Binder mutations at the surface of a RelA/SpoT domain-containing protein

The target, a RelA/SpoT domain-containing protein from Candidatus Kaiserbacteria, has the sequence: MELKGARSLFELEDIYGIRVLVSQIQEVYAALEVMSEAFPGYLDHDYIKTPKTRPDKPALKGKSLRLLQFIAYKDGIPFEIQITTHEYHRNNEALHRQYHAEKYG

The starting design is an 85-residue minibinder: MKEKEIEVEVEGKTYRLKIEDDDDDDKYGVVSISEDVSVGLRKNKNGNIVMIETFSLNAKDLREKFDFMIKLYDALVEKVKELRQ

Folding the sequences together gives this model.
Amino acid sequence: MELKGARSLFELEDIYGIRVLVSQIQEVYAALEVMSEAFPGYLDHDYIKTPKTRPDKPALKGKSLRLLQFIAYKDGIPFEIQITTHEYHRNNEALHRQYHAEKYG
Amino acid sequence: MKEKEIEVEVEGKTYRLKIEDDDDDDKYGVVSISEDVSVGLRKNKNGNIVMIETFSLNAKDLREKFDFMIKLYDALVEKVKELRQ
Repeated sequence: MELKGARSLFELEDIYGIRVLVSQIQEVYAALEVMSEAFPGYLDHDYIKTPKTRPDKPALKGKSLRLLQFIAYKDGIPFEIQITTHEYHRNNEALHRQYHAEKYG
Repeated sequence: MKEKEIEVEVEGKTYRLKIEDDDDDDKYGVVSISEDVSVGLRKNKNGNIVMIETFSLNAKDLREKFDFMIKLYDALVEKVKELRQ
């Protein structure tokens, strides 16, 4: 039972997660330190420094997802902690809604 | 769209989450518990229900609220497992 490597938690059957919203970008990395001290784990992706894009999705052209993905373990079970700002979260939510509209609209 | 409501109790307070089954959105259900805390559920790519808890905190407050976060997370995970059965 391991998640070593670059696999996304969203590809696992029973993934549970926590999302932490902070006010400013520098607080994102401070929150990462808190989570790293609280749980064994690793930073899977830094989408703050390198925003995630979907060039294969026309509705998302020129847009990006911005958050940290930290993979934590609780009782040996992996779960995802997403850390971002309120502003980036609103943008991330709008991207999800836009993807939904393109897929079915 | 079918609506369901689940209820958990953490530290003497009751929290209710309204769940909507929407195949078009990766969020399954969302409830705002307070200005700083909301809880959401979503489906993963395999169609399984997973849970996302959202804690709207600055980093300083996060350490102070850590135990509550874990208790709420554990309670909601148990309710999600009941929904999958």

The site comprises the target strand from I15 to V22, its flanking loops, a helical face from E27 to A38, and nearby residues including F39, K74 and F79. All structures and binding effects described here are computed, not measured. The starting design has no reliably predicted placement on the target.

Step 1, D74->E in the binder's helix, leaves predicted binding about the same. The longer side chain keeps the negative charge, and the binder still has no defined position. The mutation is dropped.

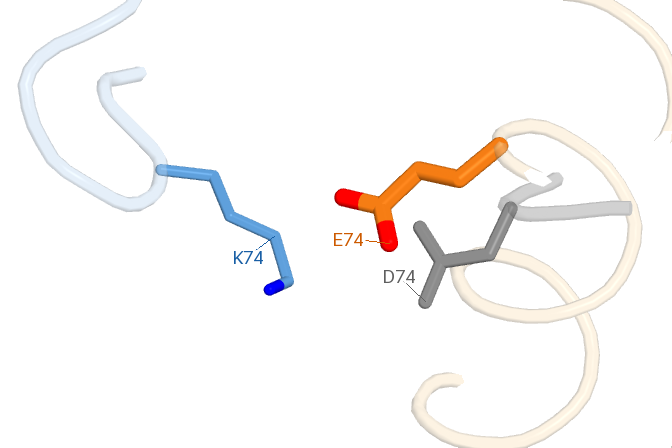
D74->E near target K74, with the old side chain in gray, the new one in orange and the target in blue. Throughout, dashed lines are the polar contacts of just the one model drawn; the text follows the consensus of the predictions, so the two can differ.

Step 2, R63->F/V80->M, is computed to be neutral. Both helix positions now carry sizeable nonpolar side chains, but no credible complex emerges, and neither mutation is kept.

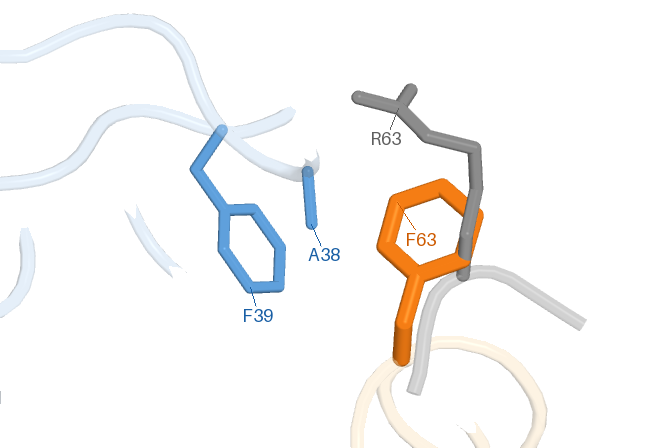
R63->F with target A38 and F39, the old binder overlaid on the new pose.

Step 3, S56->H/N58->K, makes no appreciable difference to the calculation. Larger side chains at the end of the binder's fifth strand and in the following loop leave its placement unresolved. The starting design stands.

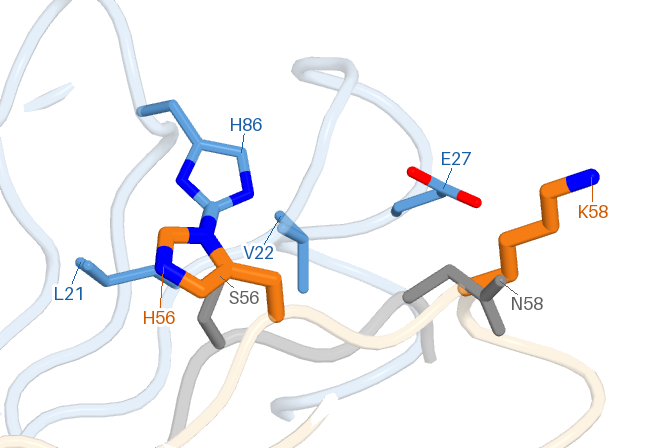
S56->H/N58->K with target L21, V22, E27 and H86.

In step 4, K45->E/V50->I is neither favored nor disfavored by the calculation. Where no contacts could be assigned before, binder I50 in the fifth strand now grazes target G17, while E45 in the preceding loop finds no lasting partner. Neither is retained.

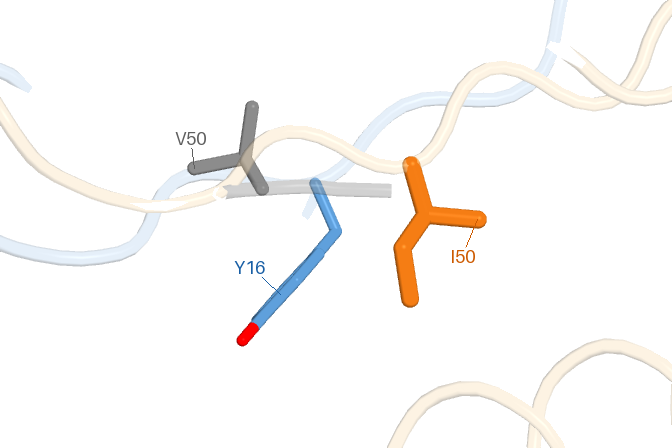
V50->I with target Y16, the old binder overlaid on the new pose.

Step 5, E53->V, is predicted to bind far more tightly and becomes the best design so far. The binder now has a defined position, with V53 in its fifth strand forming backbone hydrogen bonds to target G17 and R19, as neighboring strands do in a sheet. Glutamate has the same backbone groups, so the side chain presumably acts indirectly. Valine favors strand geometry and may spare the cost of burying a charge near target I18.

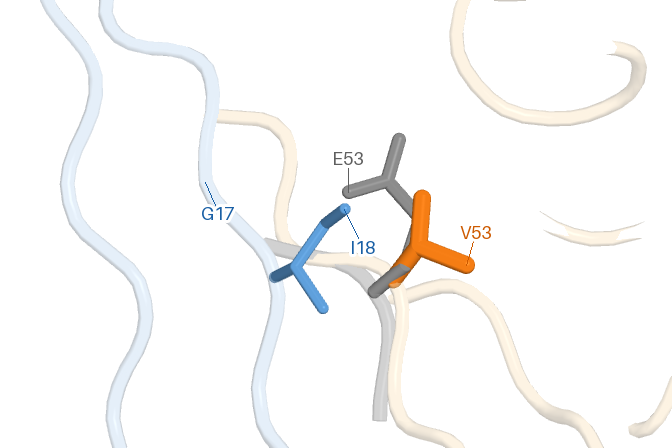
E53->V with target G17 and I18.

Step 6, K45->R/K81->R, is expected to bind about as well as the best design so far. Binder R45 preserves the lysine's hydrogen bond and packing with target Y104, but lies near the like charge of target K103. In the binder's helix, K81 rests against target Y16, whereas R81 only brushes Y16 and I77. The pair is set aside.

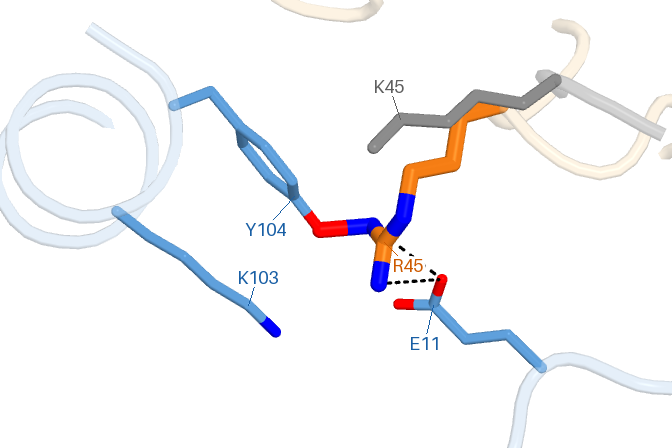
K45->R with target E11, K103 and Y104.

Step 7, I49->N, is computed to be neutral and is not adopted. Like isoleucine, asparagine at this position in the binder's fifth strand lies against target D14 and hydrogen-bonds through its backbone to D14 and I15. A nonpolar side chain appears unnecessary here.

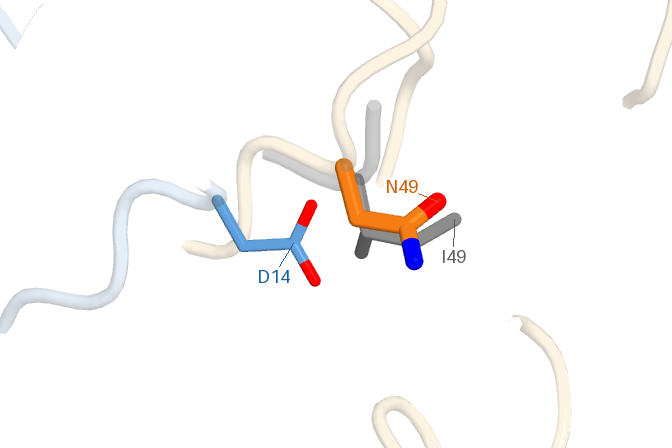
I49->N with target D14.

For step 8, Y73->F, predicted binding is essentially unchanged. Either ring on the binder's helix sits against target Y16, G17, I18 and F79, suggesting that the hydroxyl adds little. Binder N58 loses its contacts with target S23 and E27, while binder L57 and A59 gain packing nearby. Tyrosine stays.

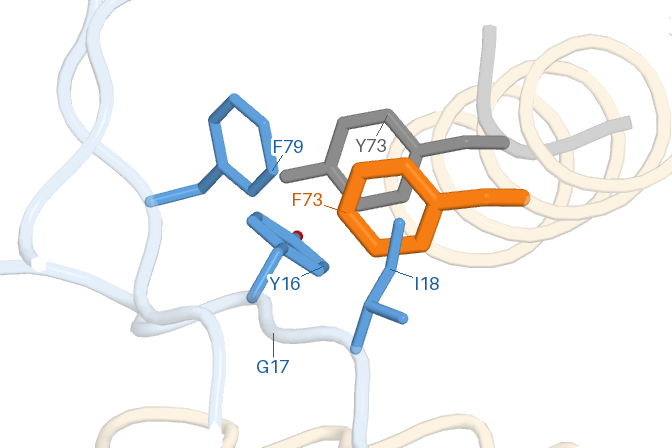
Y73->F with target Y16, G17, I18 and F79.

Step 9, F66->V/K81->R, is computed to be favorable, and both mutations join V53 in the best design so far. In the binder's helix, F66 contacts target A38 and F39. The smaller V66 reaches only A38, and binder M69 takes up packing against F39. R81 again exchanges the lysine's packing on target Y16 for a glancing contact. Valine may let the helices fit together more comfortably, but neither mutation is tested alone, so the gain belongs to the pair.

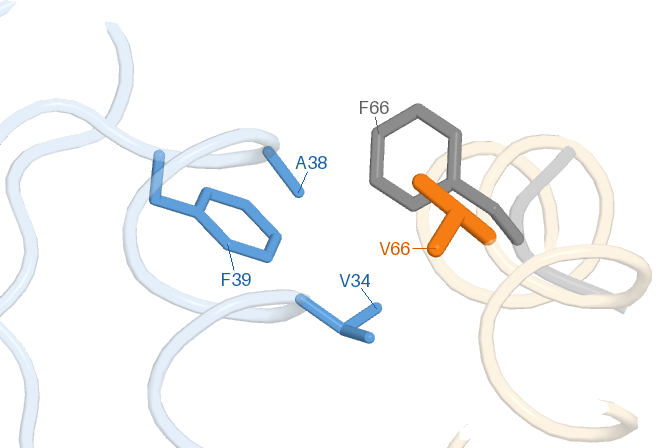
F66->V with target V34, A38 and F39.

Step 10, A59->V, brings no clear change in predicted binding and is discarded. At the start of the binder's helix, alanine contacts target A30 and makes a backbone hydrogen bond to E27. Valine lacks that bond but packs against E27, A30 and A31, while binder N58 loses its hydrogen bonds to target S23. These gains and losses may cancel.

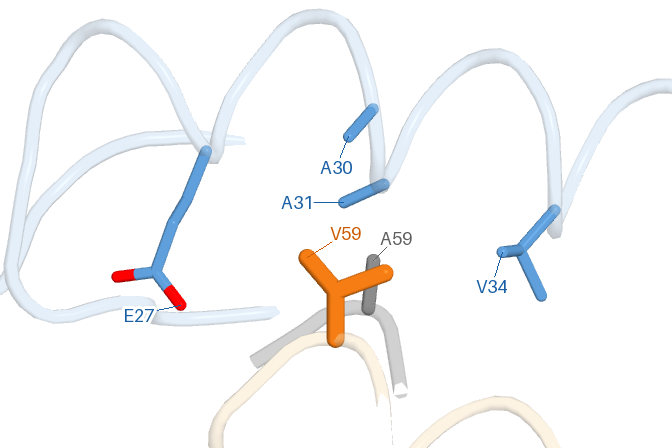
A59->V with target E27, A30, A31 and V34.

Step 11, I52->S/L62->E, is expected to be a weaker binder and is rejected. L62 in the binder's helix nestles among target V20, A31, V34 and M35, whereas glutamate makes no persistent contact. On the binder's strand, I52 lies along target R19, which serine scarcely reaches. A charge facing a nonpolar patch is a plausible cause, although the serine may also contribute.

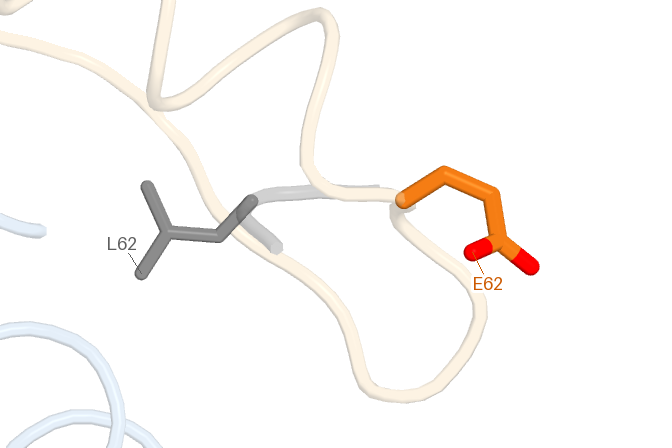
L62->E, the old binder overlaid on the new pose, with no target residue near enough to draw.

Step 12, R42->K/I52->D, is disfavored by the calculation and is not kept. Binder position 42, in the fourth strand, has no steady contact with either side chain. D52 replaces isoleucine's packing against target R19 with a salt bridge, while binder N48 and I49 lose contacts with target E13 and D14. Aspartate, like serine, lacks isoleucine's nonpolar bulk and strand preference, which could explain both results, though each comes with a second mutation.

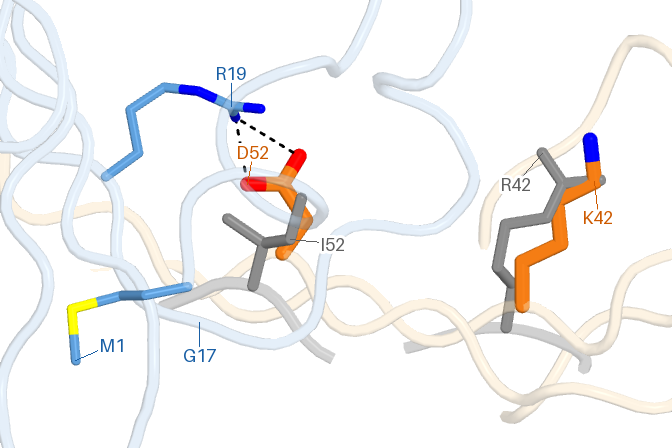
R42->K/I52->D with target M1, G17 and R19.

Step 13, L57->K/N58->S, is predicted to bind much more weakly and is dropped. In the loop between the binder's strand and helix, L57 forms a backbone hydrogen bond with target L21, and N58 bonds to S23 and packs against E27. The replacements make only marginal contacts, and the binder shifts. Because the N58 contacts also disappear in neutral steps, their loss alone is unlikely to explain the result. The loop may help hold the adjacent strand in register.

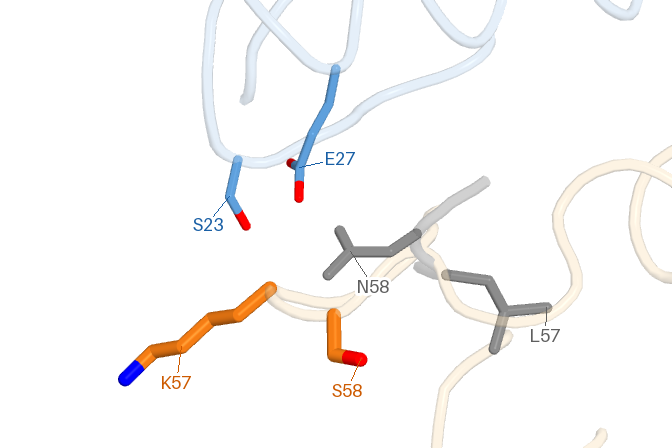
L57->K/N58->S with target S23 and E27, the old binder overlaid on the new pose.

Step 14, F55->Q/Y73->D, is computed to be strongly unfavorable, so neither mutation carries forward. Binder F55 pairs its backbone with target R19 and L21, whereas Q55 merely grazes L21. Binder D73 gives up the ring's packing against target Y16, I18 and F79, instead contacting F10 and forming a salt bridge with K74. The binder moves, and its I49 loses strand pairing. Removing both aromatic side chains probably unseats the interface, though their shares cannot be separated.

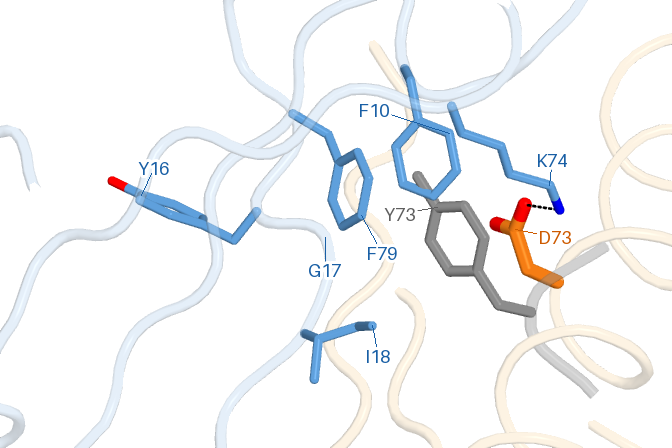
Y73->D with target F10, Y16, G17, I18, K74 and F79.

Step 15, R63->W/R84->I, is predicted to bind more weakly and is abandoned. On the binder's helix, tryptophan keeps the packing of R63 against target V34 and touches E37, but cannot form a salt bridge with it. I84 loses both the packing and the salt bridge of R84 with target D14. These acidic target residues seem to prefer positive partners, although neither arginine is tested alone.

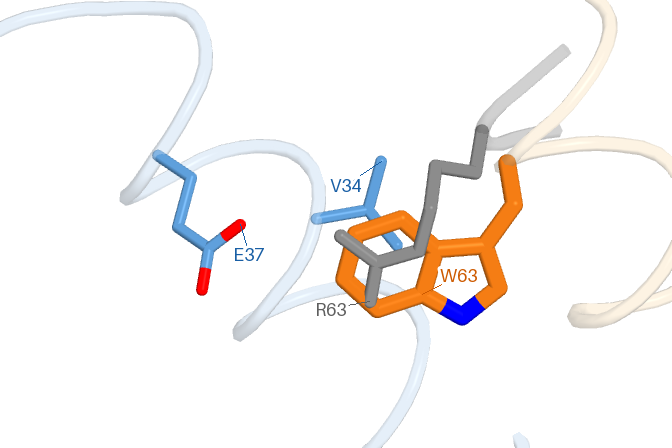
R63->W with target V34 and E37.

Step 16, I49->K, is disfavored by the calculation and is not retained. The binder's backbone hydrogen bonds to target D14 and I15 disappear, along with packing against D14, leaving faint contacts with E13 and I15. Asparagine preserves those bonds, so polarity alone is unlikely to be the problem. Lysine's length or charge may disturb this end of the paired strand, despite the acidic residues nearby.

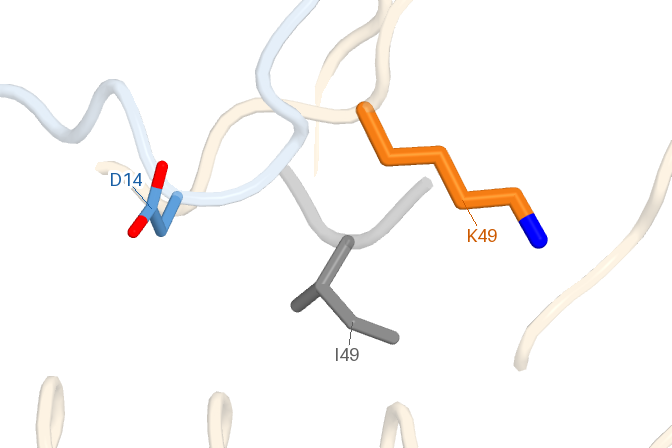
I49->K with target D14.

Step 17, V80->Y, has little effect on predicted binding and is not adopted. Valine, late in the binder's helix, packs against target Y16, while the larger tyrosine only skims it. Small contact changes elsewhere give no clear explanation for this tolerance.

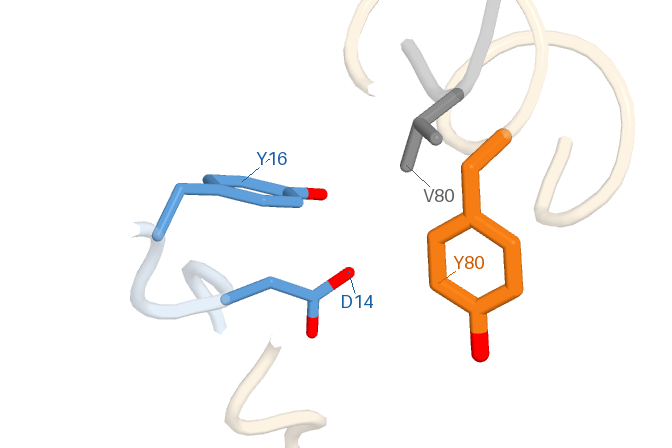
V80->Y with target D14 and Y16.

The best design overall comes from step 9, carries E53->V/F66->V/K81->R, and is predicted to bind far more tightly than the start, with a confidently modelled interface: MKEKEIEVEVEGKTYRLKIEDDDDDDKYGVVSISEDVSVGLRKNKNGNIVMIVTFSLNAKDLREKVDFMIKLYDALVEKVRELRQ

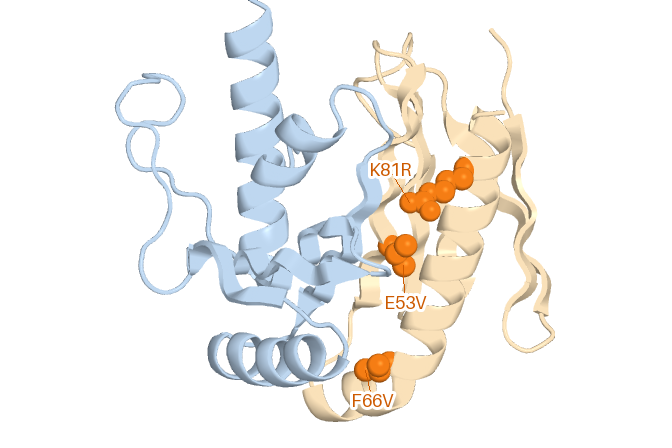
The final complex, with the target in pale blue, the binder in pale orange and side chains that differ from the start as orange spheres.

For this target, the predictions favor a binder strand, here positions 49 to 55 and continuing to L57, whose backbone pairs with target I15, G17, R19 and L21. Valine in place of glutamate at binder position 53 is the clearest single gain. Position 49 accepts isoleucine or asparagine but disfavors lysine. Results from paired mutations support keeping I52, F55 and the L57–N58 loop.

Beside that strand, the predictions favor a helix with a nonpolar face. Binder L62 fills the patch around target V20, A31, V34 and M35. V66, introduced together with R81, meets target A38, and M69 and I70 cover target F39. Tyrosine or phenylalanine at position 73 lies against target Y16, I18 and F79. At the margins, binder R63, R84 and D74 form salt bridges with target E37, D14 and K74, respectively, while positions 59 and 80 tolerate the larger residues tried without gain. The changes to avoid are those that put charges on the nonpolar face, strip away both arginine salt bridges, or trade packing and strand pairing for a new salt bridge.